The target was a Sigma-70-like protein from Dinghuibacter, possibly a single domain of it: MKERNTHLLDVADVPEDTLISLMKAGETKAYRYFFWEYADYVNTLAHSLLSNPEDAQVVMQQIMRDVWTKRKTSWLKAPLKPFLYREVYRQCQPFLEGKRRASLLGRLFRP

The starting design was an antibody Fv, made of heavy and light variable domains: VH: EVQLVESGGGLVQPGGSLRLSCAASGFTFSFYDDHWVRQAPGKGLEWVASIFKIIDSTSYADSVKGRFTISADTSKNTAYLQMNSLRAEDTAVYYCARERRLYFAYWGQGTLVTVSS VL: DIQMTQSPSSLSASVGDRVTITCRASQSISSFLAWYQQKPGKAPKLLIYSASSLESGVPSRFSGSRSGTDFTLTISSLQPEDFATYYCQQNYGDAATFGQGTKVEIK

Modelled complex:
Amino acid sequence: MKERNTHLLDVADVPEDTLISLMKAGETKAYRYFFWEYADYVNTLAHSLLSNPEDAQVVMQQIMRDVWTKRKTSWLKAPLKPFLYREVYRQCQPFLEGKRRASLLGRLFRP
Amino acid sequence: EVQLVESGGGLVQPGGSLRLSCAASGFTFSFYDDHWVRQAPGKGLEWVASIFKIIDSTSYADSVKGRFTISADTSKNTAYLQMNSLRAEDTAVYYCARERRLYFAYWGQGTLVTVSS
Amino acid sequence: DIQMTQSPSSLSASVGDRVTITCRASQSISSFLAWYQQKPGKAPKLLIYSASSLESGVPSRFSGSRSGTDFTLTISSLQPEDFATYYCQQNYGDAATFGQGTKVEIK
């Protein structure tokens, strides 16, 4: 078994498969790099879907926590932005269904 | 604008305890990683403890391990340093710092802890 | 732990001088090094991150460089407001180790 190499945090564009492998190995600096690269993307996307910053932050925190807790499973996979987009959409779904119903009943607002 | 404000410093006898607080405001998230750094009078900076909130992990300098506990309340955007079994060499200004991209970009103004008989 | 050996411990210089401060790491830390400025009675301020990247709002007279395990902070033309103590810090290991500091005094 070869040792993981955490020096990859020096690279401006860490290959996603390498980043995922380091997180699966439990390298906390790899997770902290992932957080700084993707947390704003996830939060911005959730906020655009929910139009509620507190709910968006809850969804983002849960997704980022899930990435760490489920890091050893096949759920976490490249490419990361499409993966995270699907997770944001899935975890916003209860709010999106409520917004769609309210919009259809009272206003011409489309998510 | 972002802000960190420490509180809870003061004068305490050797063997005593103090709890420091670091209240954060203006930040986008409440679960950023937080750190305590101390500076004894006339001396350099010494890292004390870190809390990595999303991964629920902490780390400590050897000089404080077993005596100090870092914790956080993300609902209040506040980090804490519980200091027990205080010694004269723990006398310092205690800063909290919050990282951005793995570096300590945000600092409070510090709170003085004096451990003296 | 990774040791950061900072030199000199102090220096005196005139306004307009080029000032150089050096940190050496006890092992490879890649580019995981930051430089901080601390004025008397104030909290440290981040100047340089990732060895050579200038923090926002920091004057361009400050620069950082790396050669292996040797890191350098340079002030190209010293100003009166640059009177301070400077610290390097590695963040490669779990313990964030600081150098001992360099006090810069303006003549």

The site was mostly helical. It presented aromatic and aliphatic side chains (Tyr31, Phe35, Trp36, Met60, Met64 and Trp68), the charged Lys29, Arg32 and Glu37, and a neighboring loop from Leu8 to Val11. Numbering runs sequentially along each chain. Antibody residues are marked heavy or light, and unmarked residues belong to the target. All structures and outcomes here were computed, and none rests on a binding measurement.

Each trial was compared with the working design, the best found up to that point. The first changed heavy Leu102 to Val, and the predicted effect was negative. This CDR-H3 leucine had packed against target Arg32, whereas the variant yielded no reliable pose. Valine is one carbon shorter and may have failed to reach the arginine. The edit was dropped.

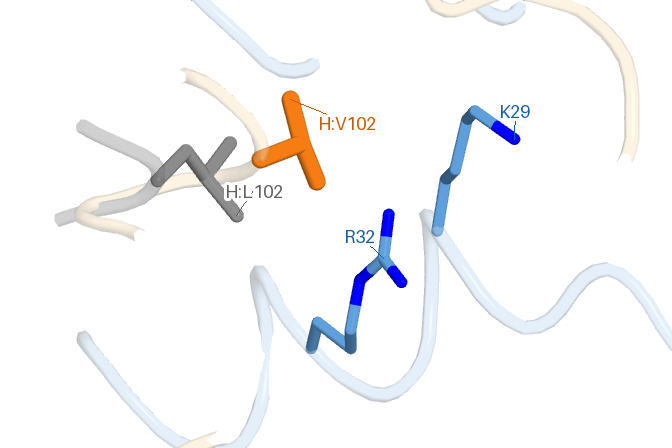
Heavy Leu102 to Val near target Lys29 and Arg32, with the old side chain gray, the new one orange and target residues blue. In every panel, a dashed line is a polar contact in that particular model; a bond that most other predictions lack is treated as absent in the text.

Light Ser30 to Thr, in CDR-L1, had a neutral predicted effect. Serine had hydrogen-bonded to target Asp10, while threonine made no lasting contact, suggesting that the bond contributed little. Serine stayed.

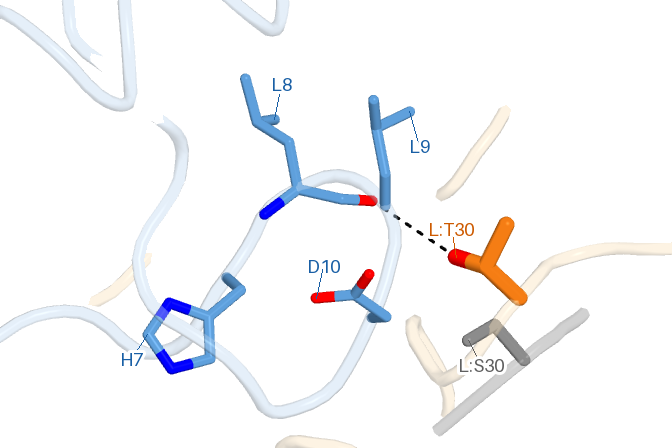
Light Ser30 to Thr beside target residues His7 to Asp10.

For heavy Phe31 to Thr, in CDR-H1, the predicted effect was also neutral. The ring had rested on target Phe35, Met60 and Gln61, and threonine reached only Gln61. New packing elsewhere may have compensated, with heavy Phe29 meeting Ala39 and Asp40 and heavy Ile54 meeting Phe35. The edit was not kept.

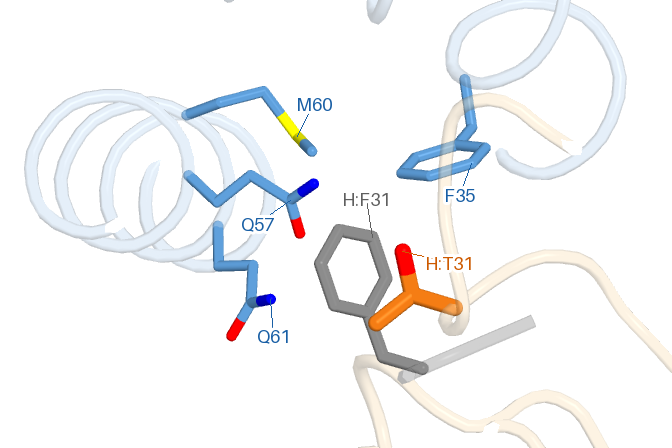
Heavy Phe31 to Thr with target Phe35, Gln57, Met60 and Gln61.

The fourth trial combined heavy Ile55 to Arg with light Ser31 to Gly, for a negligible predicted effect. In CDR-H2, arginine packed on target Thr28, Tyr31 and Trp68 as isoleucine had, presumably using its long aliphatic stem. The hydrogen bonds from light residues 30 and 31 to Asp10 disappeared, as did the packing of heavy Arg101 on Trp36, while light Arg66 gained a salt bridge to Glu3. Neither edit was adopted.

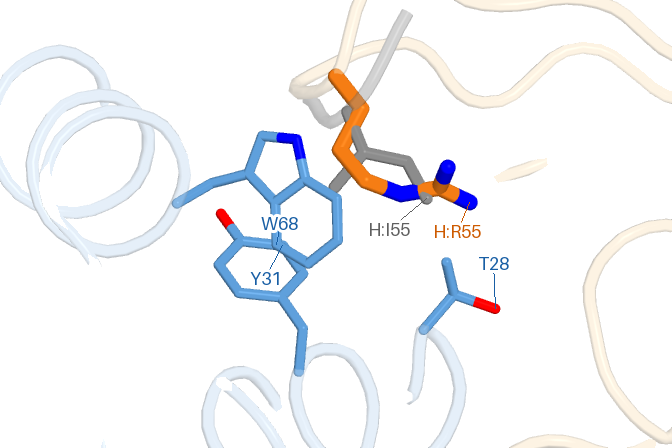
Heavy Ile55 to Arg with target Thr28, Tyr31 and Trp68.

Heavy Phe31 to His, together with heavy Ile54 to Glu, had a negative predicted effect. The original residues had covered target Phe35, Met60, Gln61 and Tyr31 between them, but the variant could not be placed with confidence. Two polar replacements probably suited this largely nonpolar surface poorly, although their separate effects were unknown. Both were discarded.

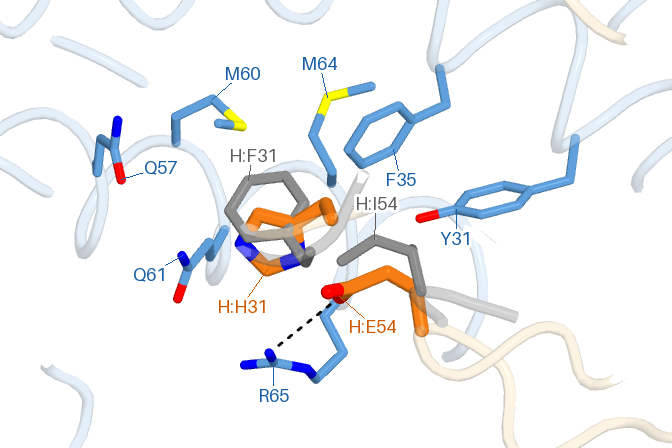
Heavy Phe31 to His and heavy Ile54 to Glu, with target Tyr31, Phe35, Met60, Gln61 and Met64.

With heavy Ile54 to Phe, the predicted effect was positive. Isoleucine had packed only on target Tyr31, whereas the ring also reached Phe35, Gln61, Met64 and Arg65. A broad, nonpolar side chain apparently filled this space better. The pose shifted, bringing heavy Val2 against Met1 and Glu3, while heavy Phe29 left Asn43 and Met60 and heavy Tyr32 left Phe35. This variant became the working design.

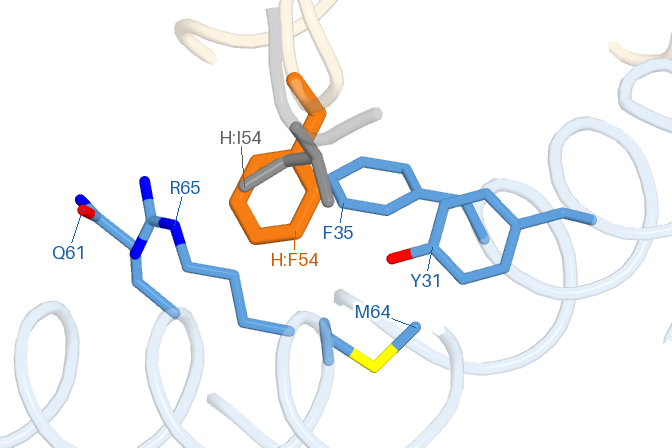
Heavy Ile54 to Phe among target Tyr31, Phe35, Gln61, Met64 and Arg65.

Light Gly93 to Asp, in CDR-L3, produced a strongly negative predicted effect. Glycine had only grazed target Lys29, and although aspartate might seem a natural partner for lysine, no dependable pose emerged. The loop may have needed glycine's small size or backbone freedom, or tolerated a second acid beside light Asp94 poorly. Glycine was retained.

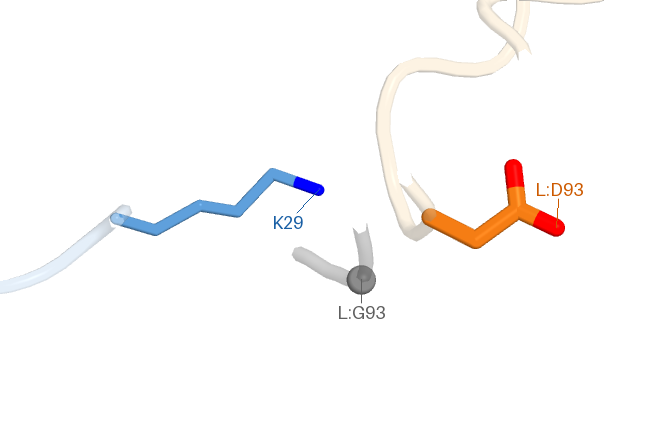
Light Gly93 to Asp near target Lys29.

The predicted effect of heavy Ile55 to Thr was strongly negative as well. Isoleucine had packed on target Thr28, Tyr31 and Trp68, and the model gave no credible pose with threonine. Since arginine had preserved those contacts, the position seemed to need enough hydrocarbon reach, which short, polar threonine lacked. The edit was set aside.

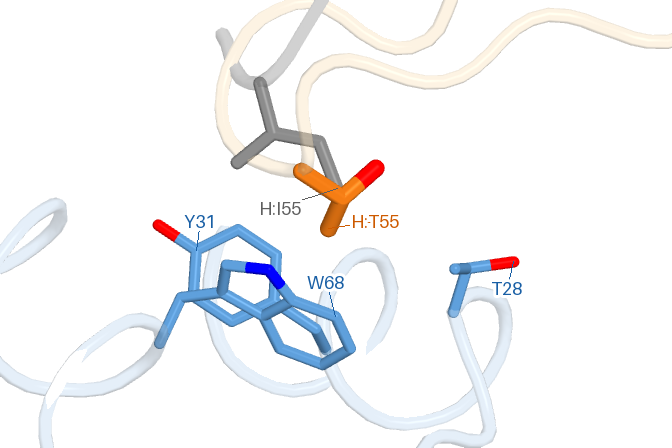
Heavy Ile55 to Thr with target Thr28, Tyr31 and Trp68.

The ninth trial changed heavy Phe29 to Leu, in CDR-H1, with a negative predicted effect. In the working design, phenylalanine lay against target Phe35 and Trp36, and its backbone hydrogen-bonded to Glu3. Leucine merely brushed Asp40 and Gln57 in a shifted pose that also lost the heavy Val2 contacts. The loss of aromatic packing was a plausible cause, and phenylalanine stayed.

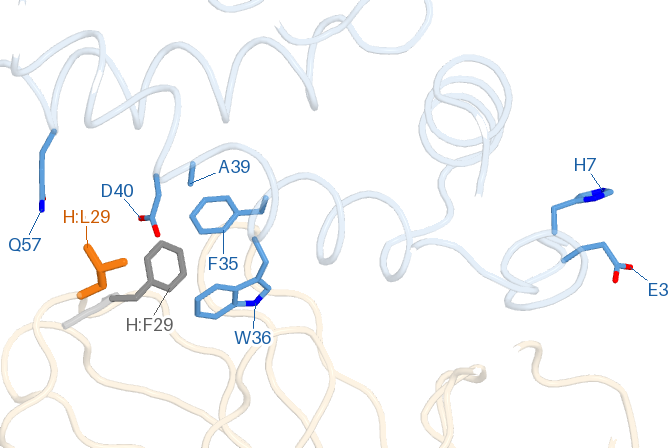
Heavy Phe29 to Leu with target Glu3, Phe35, Trp36, Asp40 and Gln57.

Changing heavy Asp33 to Val, also in CDR-H1, gave a positive predicted effect. A salt bridge to target Arg32 was replaced by packing against the same residue. Burying a carboxylate costs hydration, and with heavy Glu99 already pairing with Arg32, a second acid may not have repaid that cost. The pose moved, heavy Leu102 gained contact with Lys29, and the heavy Val2 contacts were lost, suggesting that they were dispensable. The edit was carried forward.

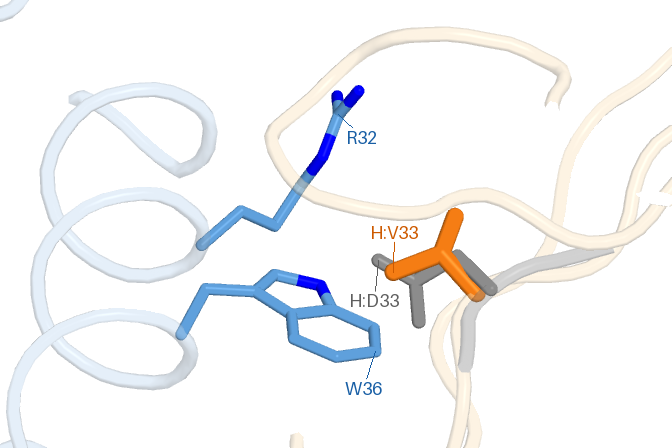
Heavy Asp33 to Val beside target Arg32 and Trp36.

Heavy Ser57 to Thr, in CDR-H2, was neutral in its predicted effect. Both residues made only glancing contact with target Thr28, so the extra methyl group apparently found little to cover. The working design was unchanged.

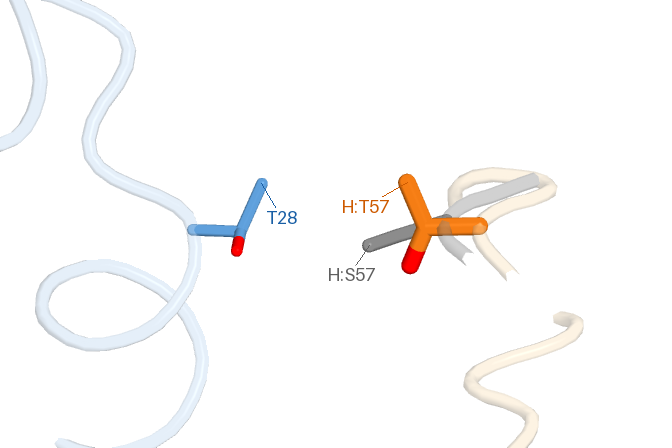
Heavy Ser57 to Thr near target Thr28.

Pairing heavy Phe31 to Asn with heavy Tyr32 to Trp led to a negative predicted effect. Asparagine gave up the packing on target Phe35, Met60 and Gln61. In the shifted pose, tryptophan kept tyrosine's contact with Trp36 and added Phe35, which heavy Phe29 also reached. Because threonine had been tolerated at heavy position 31, loss of that ring was not a sufficient explanation, and neither edit could be singled out. Both were dropped.

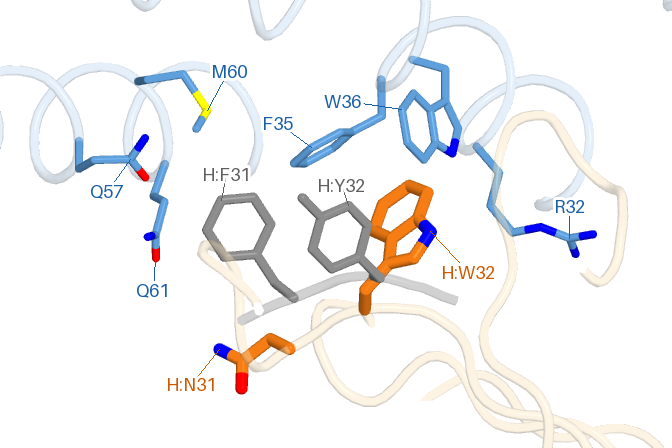
Heavy Phe31 to Asn and heavy Tyr32 to Trp, with target Phe35, Trp36, Met60 and Gln61.

Light Tyr92 to Thr, in CDR-L3, had no appreciable predicted effect. Tyrosine had scarcely met target Lys29, and threonine formed a backbone hydrogen bond to Asn5 as the pose shifted. The ring seemed to contribute little, but the working design kept it.

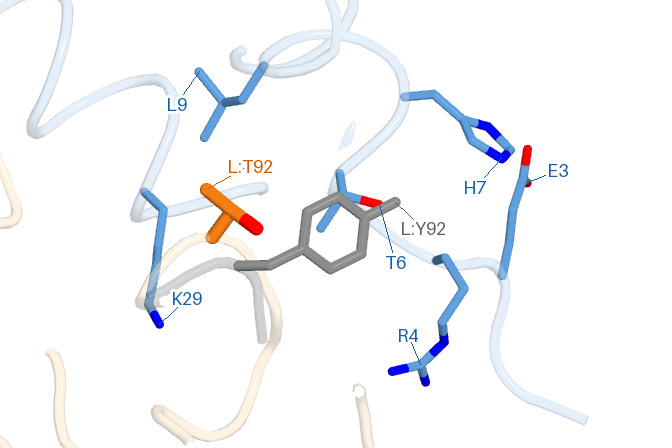
Light Tyr92 to Thr with target Glu3, Arg4, Thr6, His7, Leu9 and Lys29.

The fourteenth trial joined heavy Val33 to Ala with light Ala95 to Val, and the predicted effect was positive. Alanine still packed on target Arg32, heavy Glu99 now packed against it too, and heavy Phe29 gained contact with Trp36. The smaller residue may have let its neighbors settle closer. Light position 95 made no persistent target contact in either form, but an indirect contribution through CDR-L3 could not be excluded. Both edits entered the working design.

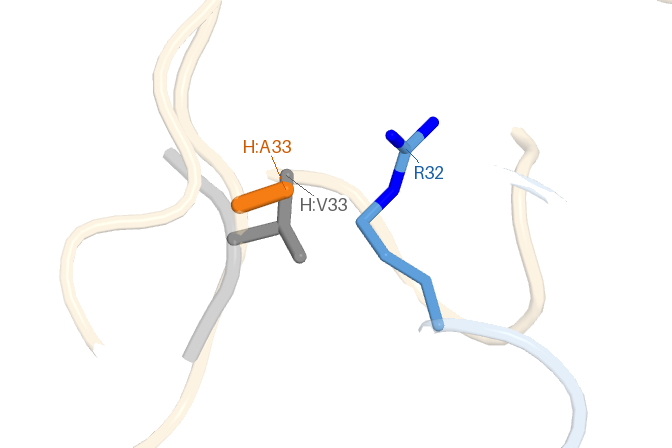
Heavy Val33 to Ala beside target Arg32.

For heavy Phe31 to Tyr, the predicted effect was neutral. The pose shifted, and tyrosine preserved the packing on target Phe35, Met60 and Gln61 while adding hydrogen bonds to Gln57 and Gln61. Such bonds often just replace bonds to water, which could explain the lack of gain. Phenylalanine remained.

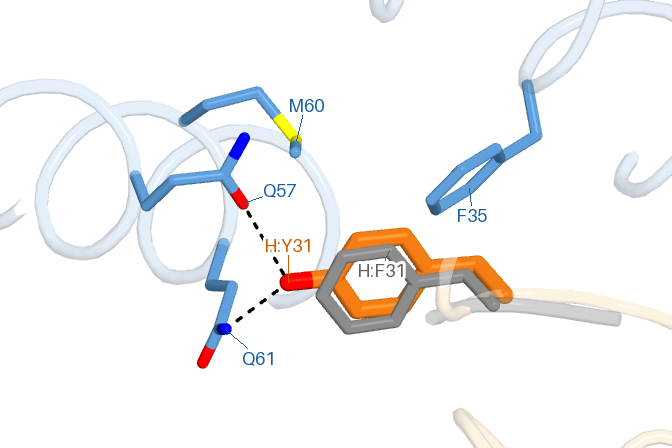
Heavy Phe31 to Tyr with target Phe35, Gln57, Met60 and Gln61.

Heavy Ser30 to Ile, combined with heavy Arg101 to Lys, had a negligible predicted effect. Neither residue at heavy position 30 engaged the target consistently. In CDR-H3, lysine stayed on target Trp36 but lost arginine's packing on Val11 and salt bridge to Glu37, while the shifted pose brought light Phe32 onto Val14. The salt bridge thus seemed dispensable in this setting. Neither edit was kept.

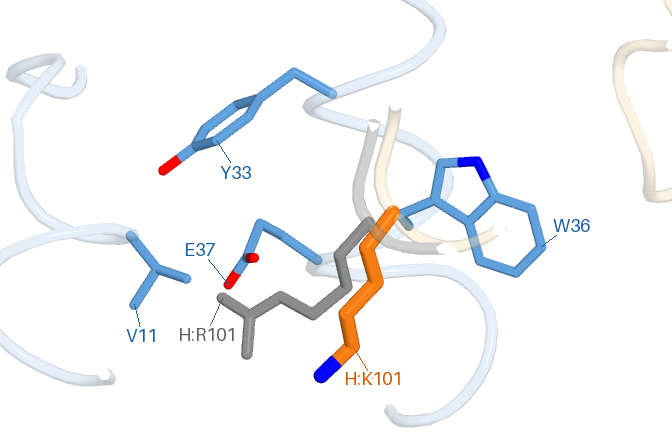
Heavy Arg101 to Lys with target Val11, Tyr33, Trp36 and Glu37.

Heavy Phe54 to Tyr, made alongside light Phe32 to Leu, had a strongly negative predicted effect. Tyrosine retained the ring's packing and added hydrogen bonds to target Gln61 and Arg65. In CDR-L1, leucine met Thr6 and Asp10 instead of Leu8 and Leu9, and heavy Phe29 moved from Trp36 to Ala39, Asn43 and Met60. Burying a hydroxyl or losing the light chain's nonpolar packing could have been costly, but the contacts did not settle which. Both edits were discarded.

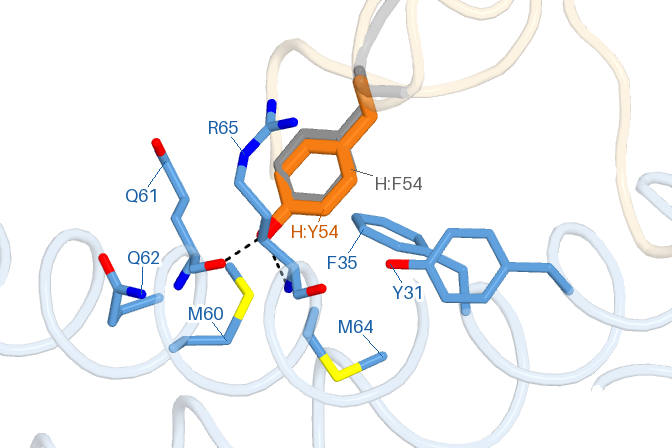
Heavy Phe54 to Tyr among target Tyr31, Phe35, Gln61, Met64 and Arg65.

The best design overall came from the fourteenth trial. It carried heavy Asp33 to Ala, heavy Ile54 to Phe and light Ala95 to Val, and was predicted to be far better than the start, with a confidently modelled interface.

Its sequence was: VH: EVQLVESGGGLVQPGGSLRLSCAASGFTFSFYADHWVRQAPGKGLEWVASIFKFIDSTSYADSVKGRFTISADTSKNTAYLQMNSLRAEDTAVYYCARERRLYFAYWGQGTLVTVSS VL: DIQMTQSPSSLSASVGDRVTITCRASQSISSFLAWYQQKPGKAPKLLIYSASSLESGVPSRFSGSRSGTDFTLTISSLQPEDFATYYCQQNYGDVATFGQGTKVEIK

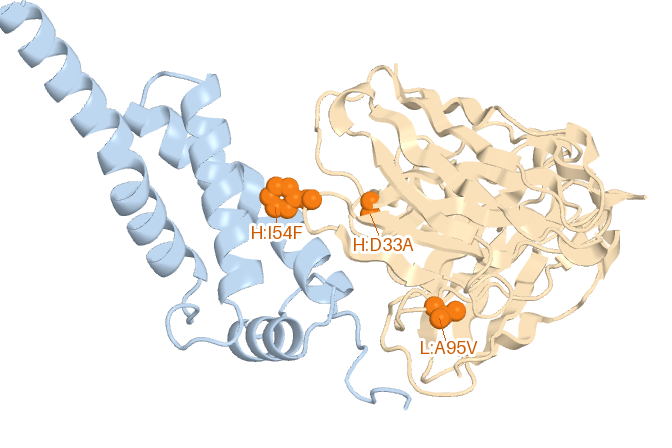
The whole final complex, with the target pale blue, the binder pale orange and side chains that differ from the start as orange spheres.

Against this target, the predictions favored broad nonpolar packing, chiefly from the heavy chain. They favored phenylalanine at heavy 54 across Tyr31, Phe35 and Met64, phenylalanine at heavy 29 near Phe35 and Trp36, and a side chain with hydrocarbon reach at heavy 55 against Tyr31 and Trp68. Around target Arg32, they favored a small nonpolar residue at heavy 33 and leucine at heavy 102, with heavy Glu99 supplying the salt bridge. On the light chain, Gly93 was best left in place beside target Lys29, and the best design kept light Phe32 against Leu8 and Leu9. The changes to avoid were shortening heavy 55 or 102, removing the ring at heavy 29, and placing an acid at heavy 33 or light 93. Polar replacements at heavy 54 were suspect, though tested only alongside other edits, and extra hydrogen bonds were no assurance of a predicted gain.